Client: The target is an SH3 beta-barrel fold-containing protein from Xanthocytophaga. What is the site like?

Consultant: It spans helices, strands and loops, mixing charged and hydrophobic side chains.

Client: Here is the target sequence: MKALSNFRLLVMQKAWNLVKETGITLAQALKDAWALVKLQAVKALMKLGAVLVTFRKVDGTVTTRKATRKMDLIPAEKHPKYPARENEYIWVLPFFDTEKQAWRSLKAENLISFSIL

And the starting antibody Fv: VH: EVQLVQSGAEVKKPGASVKVSCKASGYTFTYSAMHWVRQAPGQGLEWIGGIIIFSGNTKYRQKFQGRVTMTADTSTSTVYMELSSLRSEDTAVYYCARSPYGYYNPFFDDPLDVWGQGTLVTVSS VL: DVQVTQSPSSLSASVGDRVTITCRSSQSSSEYYIVDDLSWYLHKPGKAPQLLIYEADERFSGVPDRFSGSGSGTDFTLTISSLQPEDFATYYCMQIVDDIYTFGQGTKVEIK

Here is the predicted structure of the unmutated complex.
């Protein structure tokens, strides 16, 4: 399928750039590039609405959260105000947990799965 | 099985330096950050600084800037903290503590989830 | 510099009591990173500190349900719903702002 092959080509290109920039193995760079592409897909979906995300927490346990980055689903007092470096995070995705009513973060390497609500 | 094991107690004179080691096991050493936290007698916990193992990048609390150096040896999974120009108020128990580190994140933003046993450093005349 | 103040500095309570410790910061971590980077630690004499709560209200694995965290911005609370004999310790909050880790001064909990 042509879309799948183009997707794999994008991941390979990102992986080679990581090898050139950091000197890590290609195997590790492919793992990292795949994780980044998945995280970017989740970010795009979160801008459109609520997403169920399943990920590994700091202690290694798995949790599922109802997450969004769509501002009209977030209380106005919780909207970010001029965050100094939020846009510098590409390997970490901040999201609003609608059940906790608080912002949380998701690291690329800890993402397991996601689904649209 | 995740463990941080620190070097033994040290007695130093004012003006000297001390180098404390922290050997990690049971996890992927390069995908973490290591921090140093001390507690002087009768005082609370005080963060000194940290090192991102993958990059070698460090951040220190301003009061220690210029006196502390943190390094990592990936071949032995060991982090070192060297504190120079010691004073009597540097007498404390020094802990190493790990935080999880995500891929290429250049920031220190994770809690301290695993701690070493502590190393007593005594500075006396 | 960020200043982190715990209240009270010490307390005495009986087994079974509900205990509340507050942590107030001079600066919100969300000004630098949108997540509240506030964690709570337990420290007993002669032992290493232990992580209890991170991100204000996320309980670390293996930590008993009687420990809970709450709060946001600059004001945070640790609650022990039913104090146990093993909960005699000093408790610290710690906030991360701009890569700097700042502990509160500690709260010593003594069991009557």

Consultant: All structures and binding effects here are computed, not measured, and may be mistaken. Binder residues carry HC or LC for heavy or light chain; unprefixed residues are the target's. Numbering is sequential along each chain. The parent sequence means the best design so far.

Client: What do LC p.Tyr32Trp, p.Val35Met and p.Glu55Tyr do together?

Consultant: Predicted binding is about unchanged, so the parent sequence stays. LC Tyr55 trades a salt bridge to Arg104 for a backbone hydrogen bond, LC Met35 shifts from Trp103 toward Ser105, and LC Trp32 makes no lasting contact. Gains and losses may cancel.

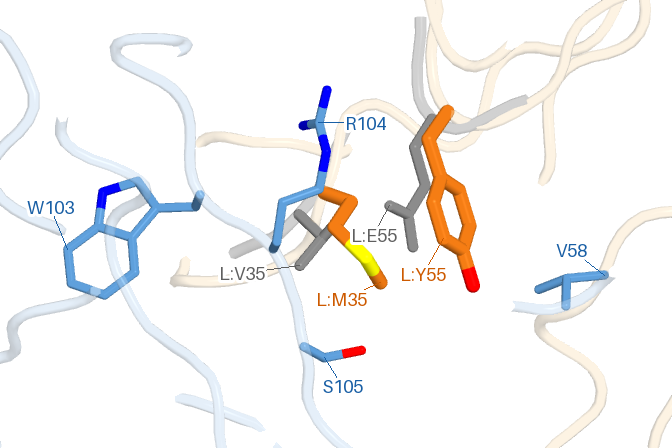
LC p.Val35Met and p.Glu55Tyr near Trp103, Arg104 and Ser105, with old side chains gray, new ones orange and target residues blue. Each close-up shows one of several predicted models, with close polar atoms joined by dashes; a bond that most other predictions lack is treated as absent in the text.

Client: And HC p.Tyr103Glu and p.Tyr104Phe with LC p.Tyr33Val?

Consultant: Predicted binding is far weaker, with no reliable pose. The mutations remove hydroxyls from HC Tyr104 and LC Tyr33, which hydrogen-bond to Asp32 and Ser105 respectively, and put an acid near Asp32. Any of these could contribute.

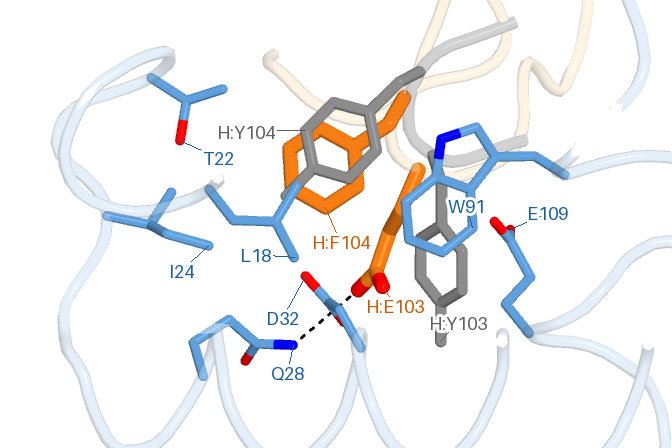
HC p.Tyr104Phe and p.Tyr103Glu with Leu18, Asp32 and Trp91.

Client: What about HC p.Gly102Lys and p.Tyr104Ile with LC p.Phe60Ser?

Consultant: They are predicted to impair binding. HC Lys102 gains a salt bridge to Asp32, but HC Ile104 keeps only Trp91, losing Leu18 and Asp32, and LC Ser60 gives up packing against Val58 and Asp59. The lost aromatic contacts probably outweigh the gain.

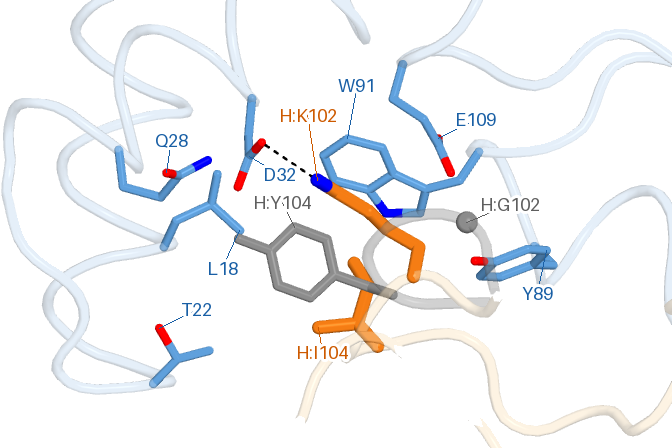
HC p.Tyr104Ile and p.Gly102Lys with Leu18, Asp32 and Trp91.

Client: HC p.Phe107Glu alone?

Consultant: Predicted binding is weaker. This CDR-H3 ring lies against Arg85, Glu88 and Tyr89, whereas glutamate only grazes Arg85. The patch seems to suit packing more than an added charge.

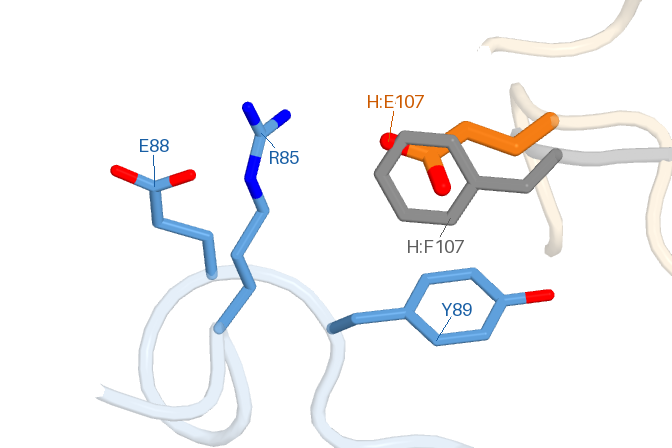
HC p.Phe107Glu beside Arg85, Glu88 and Tyr89.

Client: How about HC p.Phe108Val and p.Asp110Thr with LC p.Glu31Leu?

Consultant: This design is predicted to impair binding severely, and its placement is uncertain. Of the original residues, only HC Asp110 makes a firm contact, a salt bridge to Lys107. Its loss is a plausible cause, though not isolated.

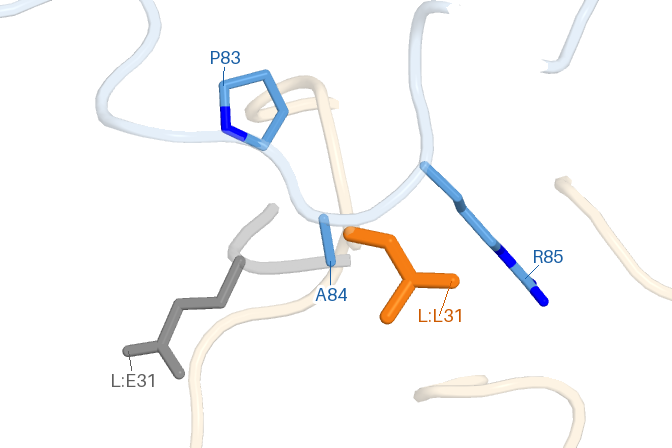
LC p.Glu31Leu laid onto the parent sequence's pose, with Pro83, Ala84 and Arg85.

Client: HC p.Phe107Ile with LC p.Glu58Lys?

Consultant: Predicted binding is much weaker, without a dependable pose. LC Glu58 in CDR-L2 pairs with Arg65, Lys100 and Arg104, which would likely repel lysine. Losing the HC Phe107 ring may also matter.

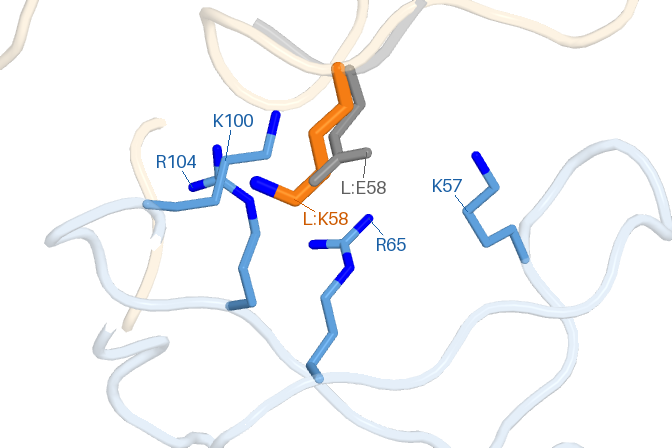
LC p.Glu58Lys laid onto the parent sequence's pose, with Lys57, Arg65, Lys100 and Arg104.

Client: What does HC p.Asp109Ile do?

Consultant: It is predicted to improve binding and enters the parent sequence. A hydrogen bond from CDR-H3 to Tyr89 gives way to packing against Val92. Covering that nonpolar strand residue probably pays better than holding a charge at the interface.

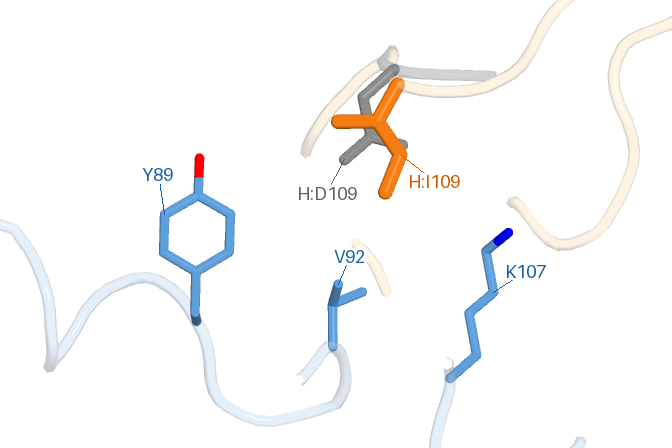
HC p.Asp109Ile with Tyr89, Val92 and Lys107.

Client: And HC p.Tyr101Asn with LC p.Ile34Pro?

Consultant: Predicted binding is stronger, and both carry forward. LC Ile34 only brushes Trp103 in the current parent sequence; proline settles against it, while LC Tyr33 gains Pro80 and Trp103. HC position 101 stays marginal. Proline may steady CDR-L1, but neither mutation is tested alone.

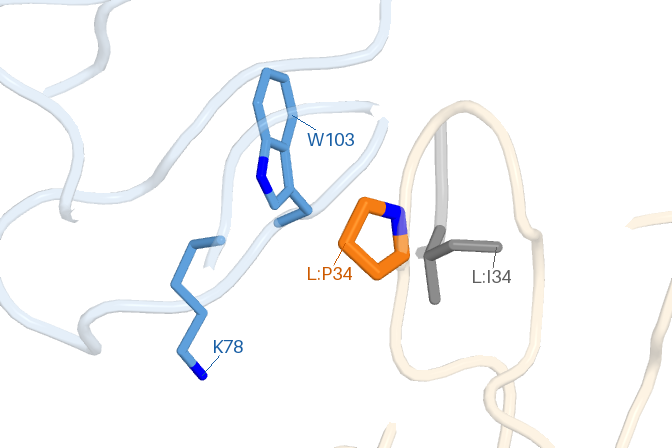
LC p.Ile34Pro near Lys78 and Trp103.

Client: LC p.Asp37Tyr?

Consultant: Predicted binding holds level, so it is not kept. Tyrosine hydrogen-bonds to Ser105, where aspartate has no stable partner, but HC Phe107 loses Arg85 amid other shifts, perhaps offsetting the gain.

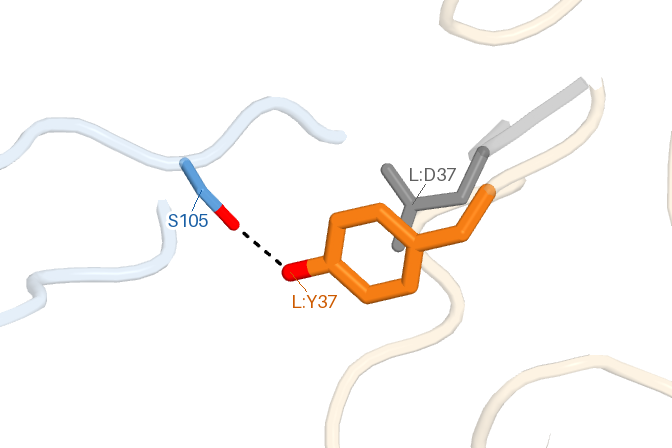
LC p.Asp37Tyr beside Ser105.

Client: What about LC p.Tyr54Trp, in the framework?

Consultant: Predicted binding is similar, and the parent sequence stands. Tryptophan keeps tyrosine's contact with Val58 and adds Lys57 and Asp59, apparently without net benefit.

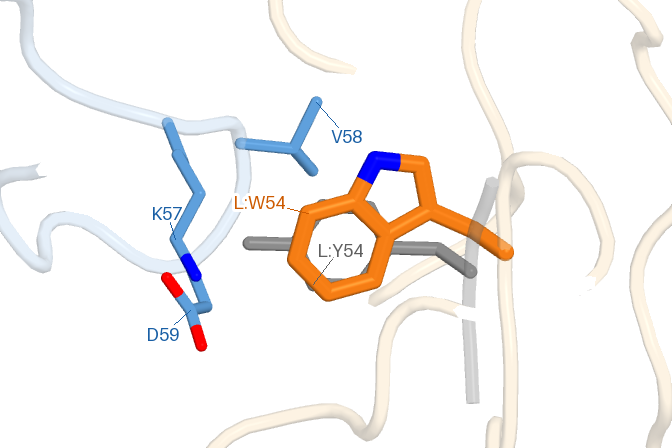
LC p.Tyr54Trp with Lys57, Val58 and Asp59.

Client: And LC p.Tyr54Asn?

Consultant: That is predicted to impair binding greatly. Small, polar asparagine hardly reaches Val58. Since tyrosine and tryptophan both serve, a large ring against this target loop seems important.

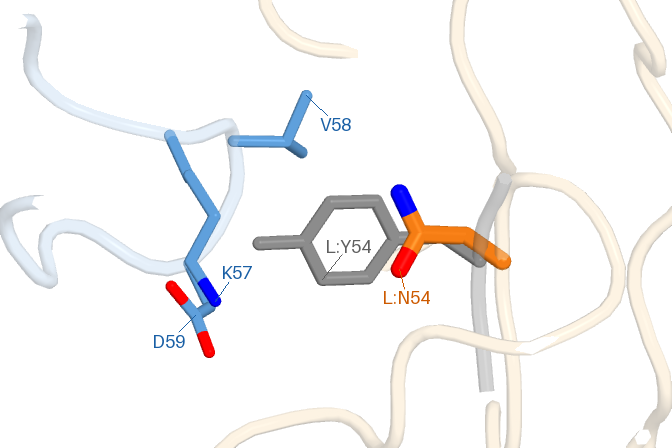
LC p.Tyr54Asn with Lys57, Val58 and Asp59.

Client: How does HC p.Asn105Leu fare?

Consultant: Predicted binding is weaker. Both side chains rest on Val92, so that contact does not explain it. Nearby, HC Gly102 loses its backbone hydrogen bond to Glu109 and HC Tyr103 leaves Gln28, suggesting that CDR-H3 shifts.

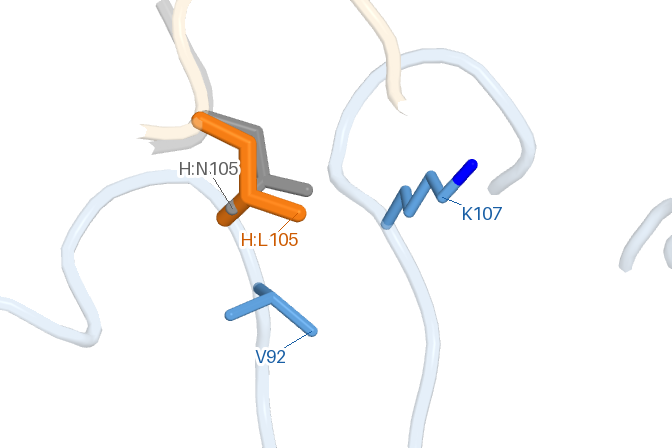
HC p.Asn105Leu near Val92 and Lys107.

Client: HC p.Phe54Ser?

Consultant: It leaves predicted binding about the same and is not adopted. Serine gives up the CDR-H2 ring's packing against Thr22 and Ile24, so that contact appears dispensable.

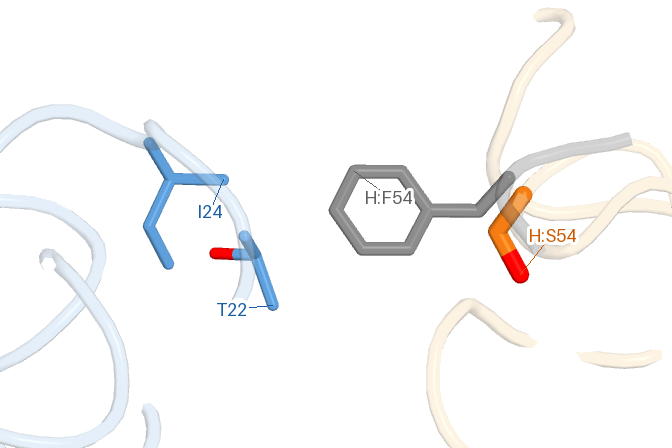
HC p.Phe54Ser with Thr22 and Ile24.

Client: What about HC p.Tyr103Lys and p.Asn105Val with LC p.Asp99Ser?

Consultant: Together they are predicted to improve binding, and all join the parent sequence. HC Lys103 exchanges packing against Gln28 for a salt bridge to Asp32 and a backbone hydrogen bond to Glu109. HC position 105 moves from Val92 to Trp91, while LC Ser99 drops a salt bridge to Arg85. Lysine plausibly suits its acidic neighbours, but the credit belongs to the set.

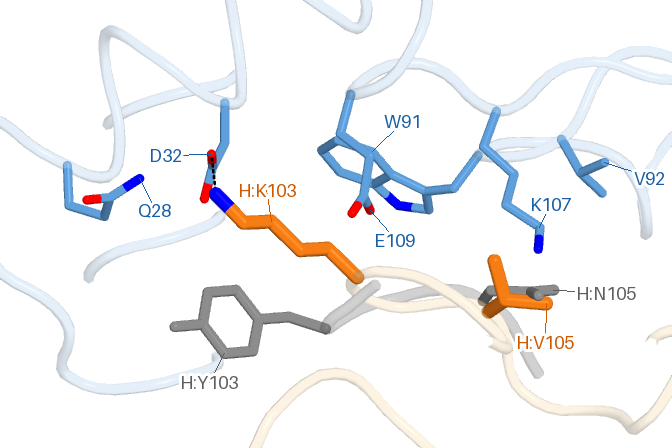
HC p.Tyr103Lys and p.Asn105Val with Asp32, Trp91, Val92 and Glu109.

Client: LC p.Val35Thr with LC p.Glu58Lys?

Consultant: Predicted binding is far weaker. LC Glu58 now pairs with Lys57, Arg65, Lys100 and Arg104; lysine instead puts positive charge beside both arginines. LC Thr35 also loosens packing against Trp103 and Arg104. Repulsion is a likely contributor.

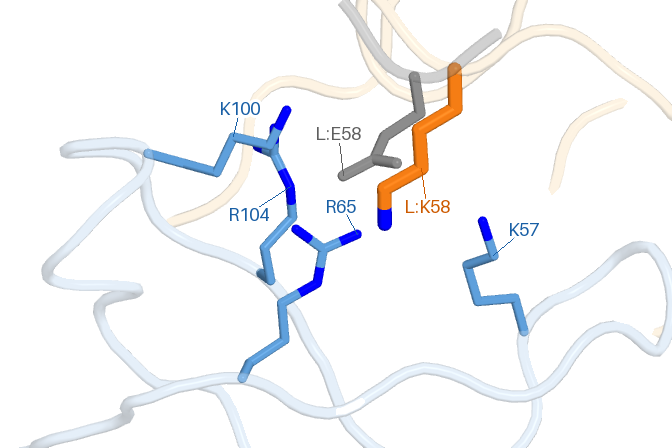
LC p.Glu58Lys among Lys57, Arg65, Lys100 and Arg104.

Client: And LC p.Asp57Trp with LC p.Glu58Trp?

Consultant: The pair is predicted to impair binding sharply. The rings lie against Lys57, Lys100, Ala102 and Arg104, but the salt bridges of both acids vanish. Bulk apparently cannot replace negative charge here.

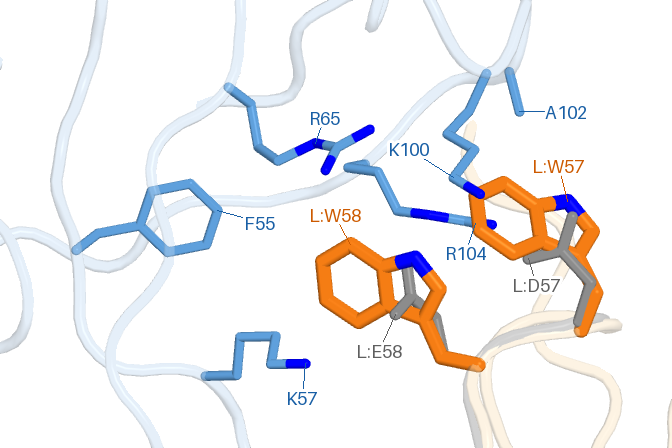
LC p.Asp57Trp and p.Glu58Trp among Lys57, Arg65, Lys100 and Arg104.

Client: Which design is best overall?

Consultant: The one combining HC p.Tyr101Asn, p.Tyr103Lys, p.Asn105Val and p.Asp109Ile with LC p.Ile34Pro and p.Asp99Ser. Its predicted binding is far stronger than the starting design's, and its interface is confidently modelled.

Its sequence is: VH: EVQLVQSGAEVKKPGASVKVSCKASGYTFTYSAMHWVRQAPGQGLEWIGGIIIFSGNTKYRQKFQGRVTMTADTSTSTVYMELSSLRSEDTAVYYCARSPNGKYVPFFIDPLDVWGQGTLVTVSS VL: DVQVTQSPSSLSASVGDRVTITCRSSQSSSEYYPVDDLSWYLHKPGKAPQLLIYEADERFSGVPDRFSGSGSGTDFTLTISSLQPEDFATYYCMQIVDSIYTFGQGTKVEIK

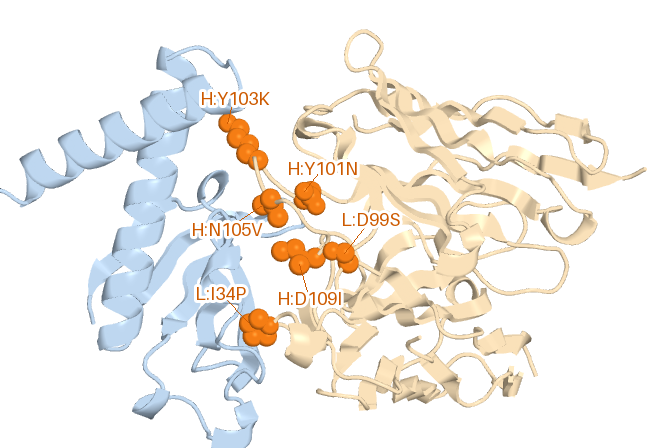
The whole complex, with the target pale blue, the binder pale orange and side chains that differ from the start as orange spheres.

Client: So what does this target want from a binder?

Consultant: The predictions favor acids at LC positions 57 and 58, facing the basic patch of Lys57, Arg65, Lys100 and Arg104, and a large aromatic at LC position 54 against Val58. In CDR-L1, the favored design sets LC Tyr33 against Tyr89 and Ser105, with LC Pro34 and LC Val35 on Trp103.

In CDR-H3, they favor hydrophobic HC Phe107 and HC Ile109 over Tyr89 and Val92. With support only from combined mutations, they also favor HC Lys103 and HC Tyr104 at Asp32, HC Val105 on Trp91, and HC Asp110 opposite Lys107.

They argue against lysine or bulky rings in place of that CDR-L2 acid pair, a small polar residue at LC position 54, glutamate at HC position 107 and leucine at HC position 105.